Designing an antibody Fv against an acyl-CoA synthetase

The site on this target poses a mixed chemical problem. Its loops carry both positive and negative charges, while the neighbouring helices and strand offer nonpolar side chains and backbone hydrogen-bonding groups. A binder has to accommodate these surfaces together. The target sequence comes from acyl-CoA synthetase (AMP-forming)/AMP-acid ligase II of Parvibacter caecicola and may represent one domain.

Target: MTYLEEDAQRHPEKCAVEEESRSCSYGELLQLSRCVGSALAAAGARGRAVMVFMEKGIDALAVMMGALQAGAFYVPVDPHIPAERLTLIAGVLEDPIVVVSEETAGLANEAMGGGFC

Starting Fv: VH: EVQLQQSGPELVKPGASVKISCKASGYTFTDDDINWMKQSPEKSLEWIGEIYFGDGEITDNQKFKAKATLTVDKSSSTAYMQLKSLTSEDSAVYYCARGRLQYWGQGTSVTVSS VL: DIVLTQSPASLAVSLGQRATISCRASESVTKIFILALQWYQQKPGQPPKVLIYADSLLKSGVPARFSGSGSGTDFSLNIHPVEEDDIAMYFCQQNLSVPRTFGGGTKLEIK

The two are predicted to dock like this:
């Protein structure tokens, strides 16, 4: 977080991330990451892996930054991997916290609802 | 293989205190939360609190704040829970669990004779 | 506090059939899409054993006939086919917020 925090302090209005339909300033990204970090801390993330099961973008970056702020480490996971692969990765990570997006929550729910494995 | 070994059963009189131990074996026990739970025969499980083994930081359930005191001893890889001013309502099986309640000790039965 | 209400309190199911246990939360157990619902099996004289974490992820070593589904406030544990070894108490539990809370439990029996 040190590099991004330094950039946010120096250039708060500078665009940090741009997606097809939205953009996010460094200041906005830092604030979002702090909100995520607080939620992760409340969920017991300290010392844990946080699996980031979502497409790359603003939300994924905020989750990764929030994980570091909560004293966790993050493991980005390609949302297009097979469900069997996701289960194996989660099994290797001792007691991971799983974070999804609205998009991947639907995909994960379909896979999980049919027996996640 | 991670194991949590709890101290043996306690039979005590009302008003007494007991101290239950929870010892990790087989692995490093320094950067993990230790959680404590109460299970009464007629009630569901209740979370008492957690203590971070690394620095002793406690997050507790306000319901149990006056009843239970959580501590750790890093040199022996042991977590402790002291229950004070015991009454018959405290008779239960008490569990420790590591992490986010993933790995549980065998339980410690506390019976308060009234 | 997030209150978890399990139903039914006890359930009798024939061998080979499906058992479904429900867990309803007093408020969402999903925040910023953090998946925080767990299911446990507890046999007499033993500590609880995790079956499902992150709402529907199967814990390593748990048979595939166990599955978890649901999101937000409504969750289910399914056991299909039910086997004799499945006679136990089952609990849901949330790790989203403090205090951590458990459902009241469901006793599964074989008809």

All structures and binding changes here come from a computational model, and none is measured. Binder residues are marked VH or VL and numbered sequentially along each chain, rather than by an antibody scheme. Each variant is made from, and compared with, the best design so far, called the reference.

At the start, VH D32 forms a salt bridge with target R48, VH D55 and E57 with target R46, and VH R100 with target D95. In CDR-L1, VL F33 and L35 make backbone hydrogen bonds with target V100 and V98.

1. Problem: Is the framework mutation VL Y53H predicted to harm or help the complex? Solution: It helps, and the variant becomes the reference. The tyrosine packs against target P96, whereas the smaller, more polar histidine has no steady contact in this model. The contacts do not explain the gain.

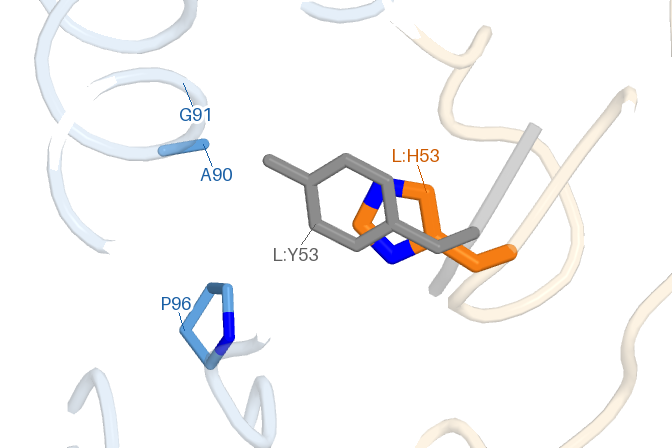
VL Y53H beside target A90, G91 and P96, with the old side chain gray, the new one orange and target residues blue. Dashes in these pictures mark polar contacts in a single prediction; the description keeps to bonds found in a majority of the models.

2. Problem: Following VL A54P and L96T, how does predicted binding compare with the reference? Solution: It is far worse. In the reference, VL A54 in CDR-L2 rests on target V98, and VL L96 in CDR-L3 grazes target A39, A42 and A43. The variant cannot be placed reliably. Proline may distort CDR-L2, though the two effects cannot be separated.

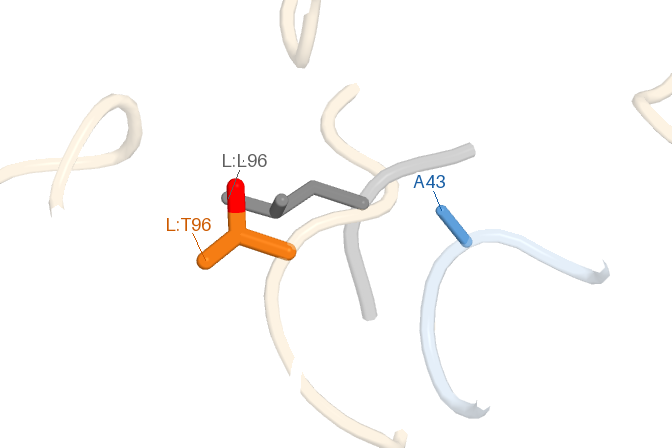
VL L96T near target A43.

3. Problem: Does VL I32G outperform the reference in predicted binding? Solution: No, it underperforms badly. This CDR-L1 isoleucine packs against target C35 and V36, and with glycine no dependable pose emerges. Losing the side chain probably removes a nonpolar anchor for this particular pose and loosens the loop.

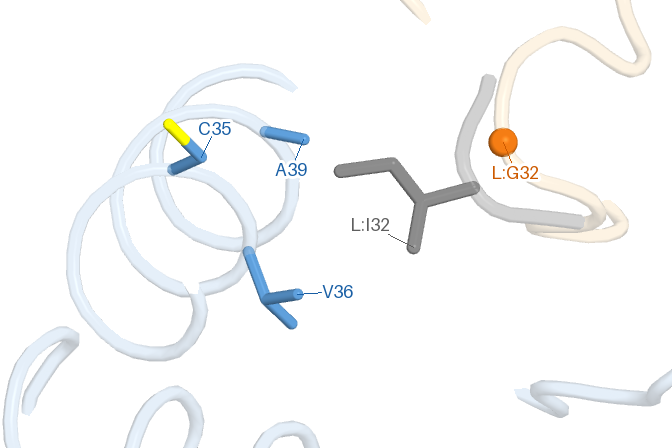
VL I32G beside target C35, V36 and A39.

4. Problem: Are VH Y103W, VL F33L and VL N95R expected to make the binder stick better? Solution: No, they make it much worse, and its placement is uncertain. VH Y103 only brushes target E94, as VL N95 does target A42 and A43. VL F33 adds packing on target V100, S101 and E102 to its backbone bond, so losing its ring is a plausible but unisolated cause.

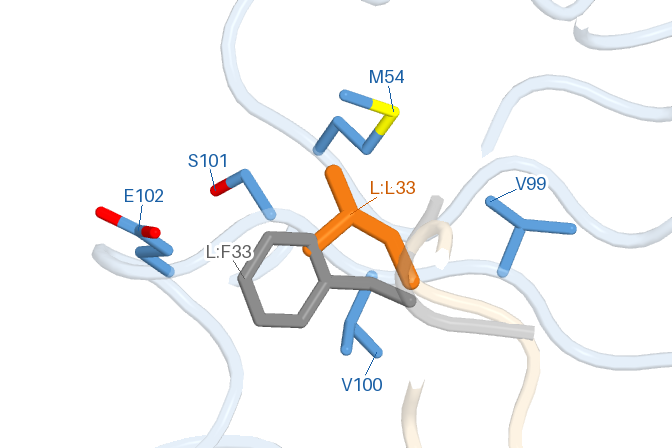
VL F33L with target M54, V99, V100, S101 and E102.

5. Problem: Does VH E57Y undermine the reference's predicted binding? Solution: Yes, it does. This CDR-H2 glutamate forms a salt bridge with target R46, and the tyrosine variant has no trustworthy pose. A neutral ring apparently cannot replace the negative charge.

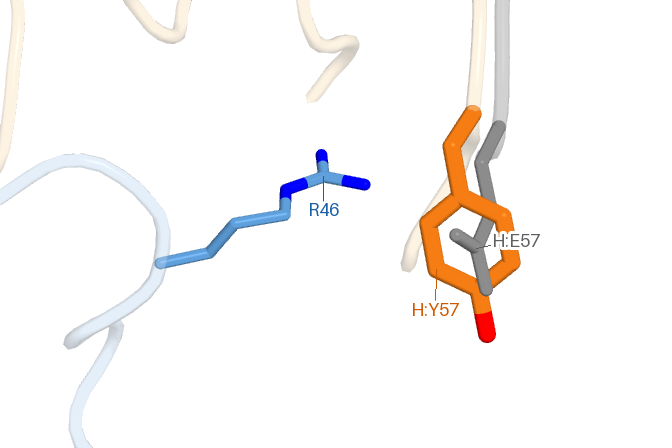
VH E57Y beside target R46.

6. Problem: Do VH Q102R, VL H53Y and VL S56Y leave predicted affinity intact? Solution: No, it drops sharply, with no clear pose. VH Q102 in CDR-H3 hydrogen-bonds to target D95, VL S56 in CDR-L2 does so to target N109, and VL H53 has no regular partner. Position 53 merely reverts, so crowding by the arginine or by VL Y56 seems the likelier cause.

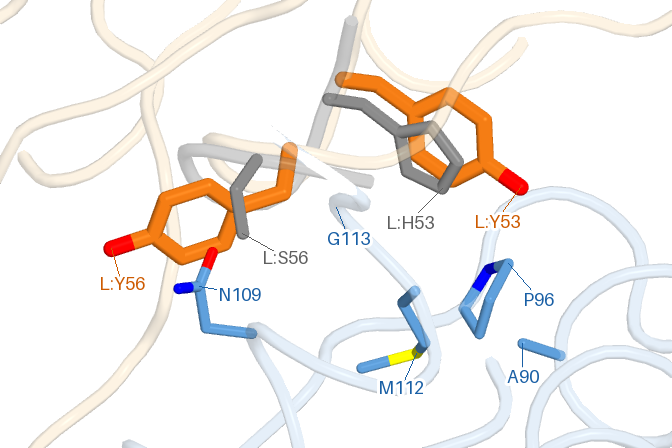
VL S56Y and H53Y with target A90, P96, N109, M112 and G113.

7. Problem: Is VH R100Q harmful or helpful in the modelled complex? Solution: Very harmful. This CDR-H3 arginine lies against target G44, R48 and I97 and forms a salt bridge with target D95. Glutamine is shorter and neutral, and the pose becomes unreliable, suggesting that reach and positive charge matter here.

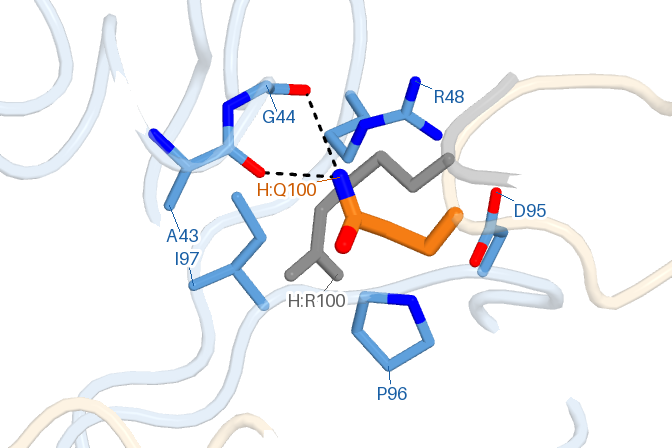
VH R100Q among target A43, G44, R48, D95, P96 and I97.

8. Problem: How does predicted binding compare after VL S56E, L57F and L96N? Solution: It is worse than the reference, and the model settles on no pose. The mutations replace the hydrogen-bond partner of target N109, enlarge a leucine resting on target A90 and M112, and make the light CDR-L3 contact polar. Any of them could be responsible.

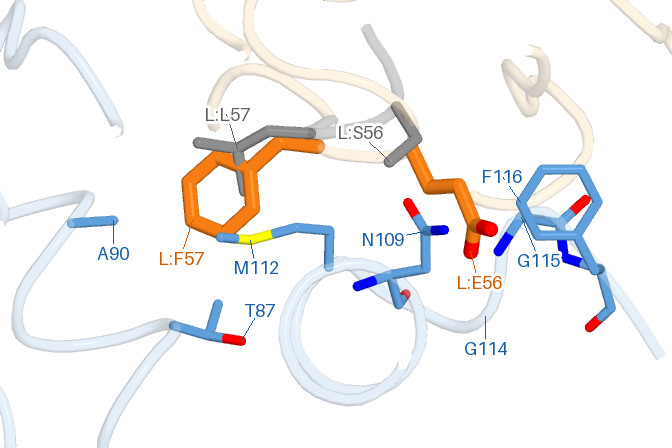
VL L57F and S56E laid onto the earlier pose, with target T87, A90, N109, M112 and F116.

9. Problem: Is the variant with VH D55E and VL L96K predicted to outperform the reference? Solution: No, it falls far behind and cannot be positioned with confidence. VH D55 has no steady contact in this reference, while VL L96 skims the target's helical alanines. Lysine may suit that nonpolar patch poorly, but it is not tested alone.

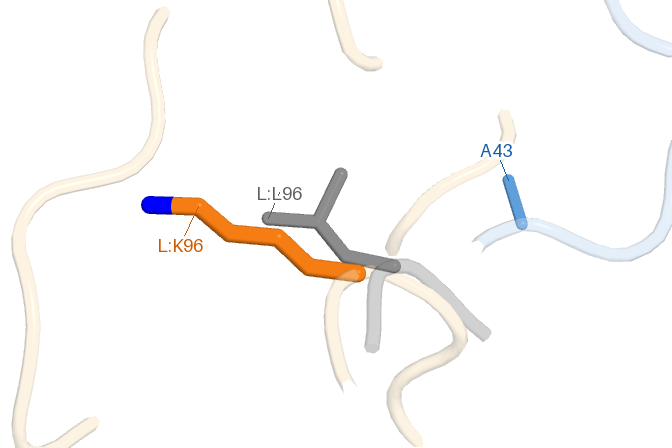
VL L96K laid onto the earlier pose, near target A43.

10. Problem: Should VH Y52F make the binder stick better, according to the model? Solution: Yes, it improves binding and becomes the reference. Both CDR-H2 rings pack against target R46, as aromatic faces often do with arginine. The hydroxyl appears dispensable, and removing it may lower the cost of shedding water.

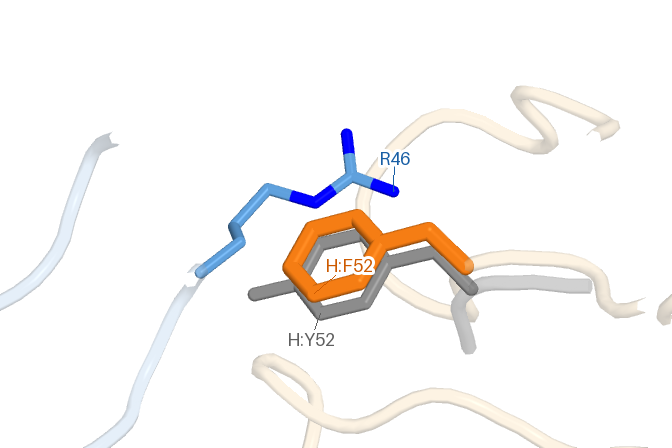
VH Y52F beside target R46.

11. Problem: Does VL I32G undermine predicted binding in this newer reference? Solution: Yes, severely. Packing on target C35 and V36 disappears, glycine finds no lasting partner, and neighbouring VL F33 loses contact with target E102. In this pose the isoleucine seems to steady the adjoining loop too.

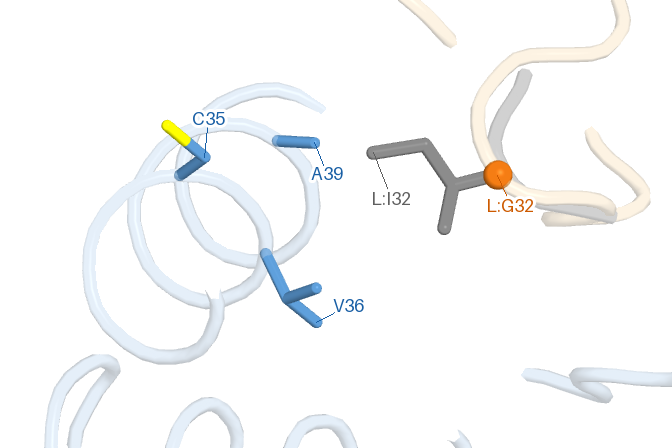
VL I32G with target C35, V36 and A39.

12. Problem: Is predicted affinity intact after VL A54G, S56G and S97R? Solution: No, it drops steeply, and the pose is unresolved. In the reference, VL A54 touches target V98, VL S56 touches target M112, and VL S97 grazes target A42. The glycines may strip packing and slacken CDR-L2, although the bulky CDR-L3 arginine could also contribute.

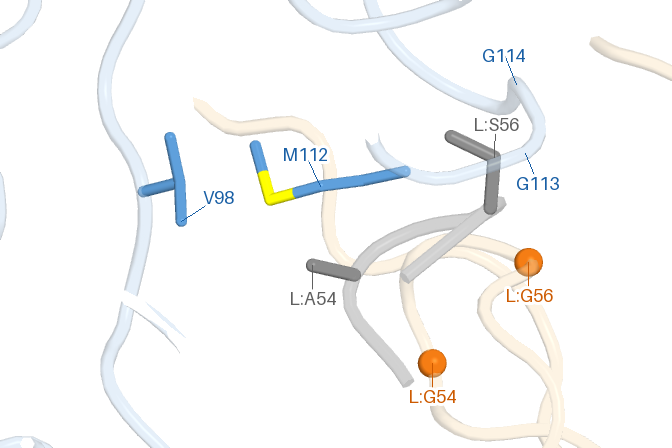
VL S56G and A54G with target V98, M112, G113 and G114.

13. Problem: Are VH D33A and VL D55N predicted to harm or help? Solution: They help, and both are carried forward. Neither position, in CDR-H1 and CDR-L2 respectively, contacts the target steadily before or after. Elsewhere, VH D31 gains a salt bridge with target R46, and VL R100 gains packing on target A43. Removing unpaired negative charges may let nearby loops settle, but neither mutation can be credited alone.

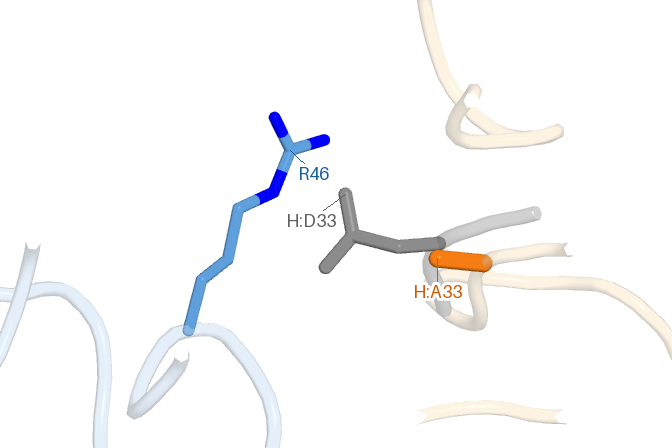
VH D33A near target R46.

14. Problem: Following VH A33G, VL F33Y and VL H53Y, how does predicted binding compare? Solution: It is comparable, so the reference stays. VH position 33 still has no steady contact, and either ring at VL 53 now packs on target P96. VL Y33 keeps the hold on target V100 and adds target S101 and E102, while VL K31 reaches target A39. The extra contacts bring no net gain.

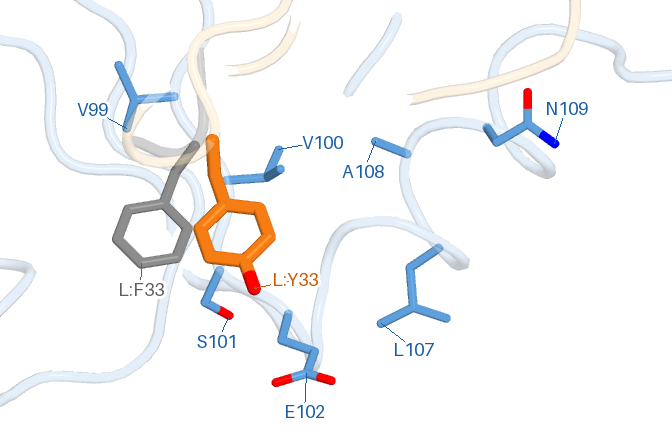
VL F33Y with target V99, V100, S101, E102 and N109.

15. Problem: Does the variant with VH Q102M, VL I32G and VL S56T outperform the reference in the model? Solution: Yes, and all three are carried forward. The pose shifts: VL G32 trades packing on target V36 for a backbone hydrogen bond with target G114, and VL I34 gains target F116. VH M102 keeps the packing on target D95 without the hydrogen bond, and VL 56 has no steady contact either way. Glycine alone fares badly twice, so its fit here probably depends on the accompanying or intervening mutations.

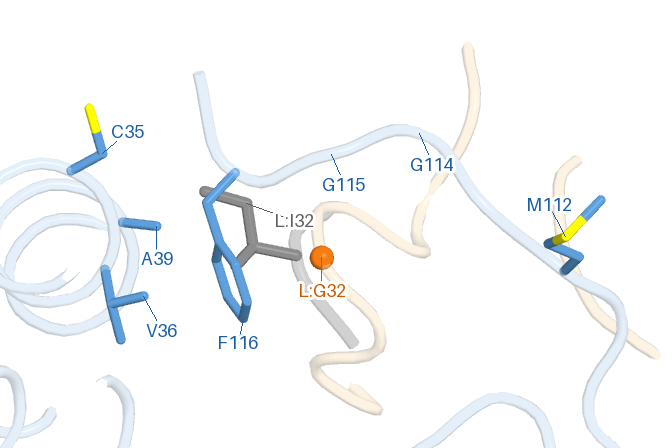
VL I32G with target C35, V36, A39, G114 and F116.

16. Problem: Are VH R100L, VL G32K and VL F33R expected to make the binder stick better? Solution: No, binding is much worse, with no credible pose. Leucine cannot reproduce the arginine's salt bridge to target D95 or its side-chain bonds to the backbone of target A43 and P96. The VL mutations put long, charged side chains where glycine meets target G114 and phenylalanine covers target V100 and M112. Each is a plausible cause.

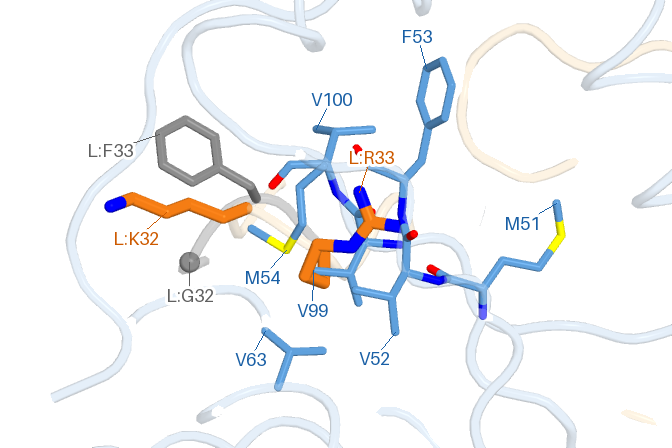
VL F33R and G32K laid onto the earlier pose, with target M51, F53, M54, V99 and V100.

17. Problem: Do VH F29S and VL L35F undermine the reference's predicted binding? Solution: Yes, greatly. VL F35 keeps the backbone bond to target V98 and the packing on target V100, but no longer packs on V98. VH S29 loses a faint contact with target E94, while VH D31 gains target G47. The new ring may fit the strand poorly, or removing the usually buried VH F29 may unsettle CDR-H1.

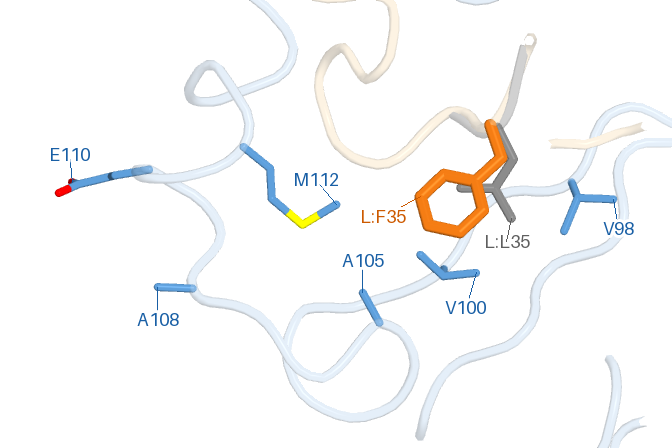
VL L35F with target V98, V100, A105, A108, E110 and M112.

The best design is variant 15, carrying VH D33A, Y52F and Q102M with VL I32G, Y53H, D55N and S56T. It is predicted to bind far better than the start, with moderate confidence in its interface.

Final Fv: VH: EVQLQQSGPELVKPGASVKISCKASGYTFTDDAINWMKQSPEKSLEWIGEIFFGDGEITDNQKFKAKATLTVDKSSSTAYMQLKSLTSEDSAVYYCARGRLMYWGQGTSVTVSS VL: DIVLTQSPASLAVSLGQRATISCRASESVTKGFILALQWYQQKPGQPPKVLIHANTLLKSGVPARFSGSGSGTDFSLNIHPVEEDDIAMYFCQQNLSVPRTFGGGTKLEIK

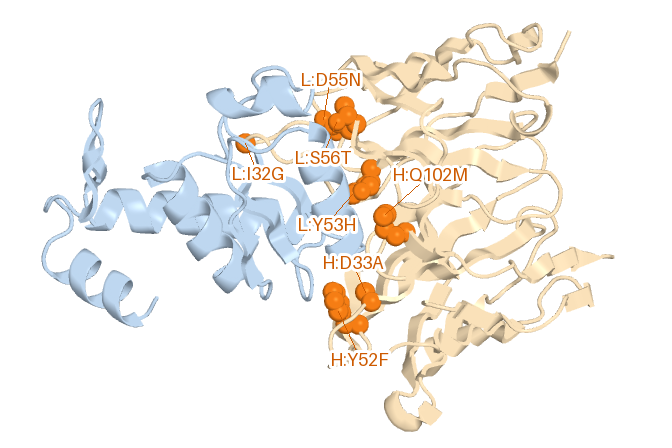
The final complex, with the target pale blue, the binder pale orange and side chains that differ from the start as orange spheres.

For the target's charged loops, the predictions favor complementary charges: arginine at VH 100 for target D95, aspartate at VH 32 for target R48, and acids at VH 31, 55 and 57 around target R46, backed by phenylalanine at VH 52. Neutral replacements at VH 57 and 100 fare poorly, whereas the acids at VH 33 and VL 55 appear better removed together.

For the strand and helices, they favor backbone pairing with nonpolar packing: an aromatic ring at VL 33, isoleucine at VL 34, leucine at VL 35 and alanine at VL 54. VL 32 suits isoleucine in the original pose and glycine only in the shifted one. Bulky or charged residues at VL 56, and replacements at VL 54 or 96, appear only in combinations predicted to bind worse, so they are best avoided, though none is tested alone.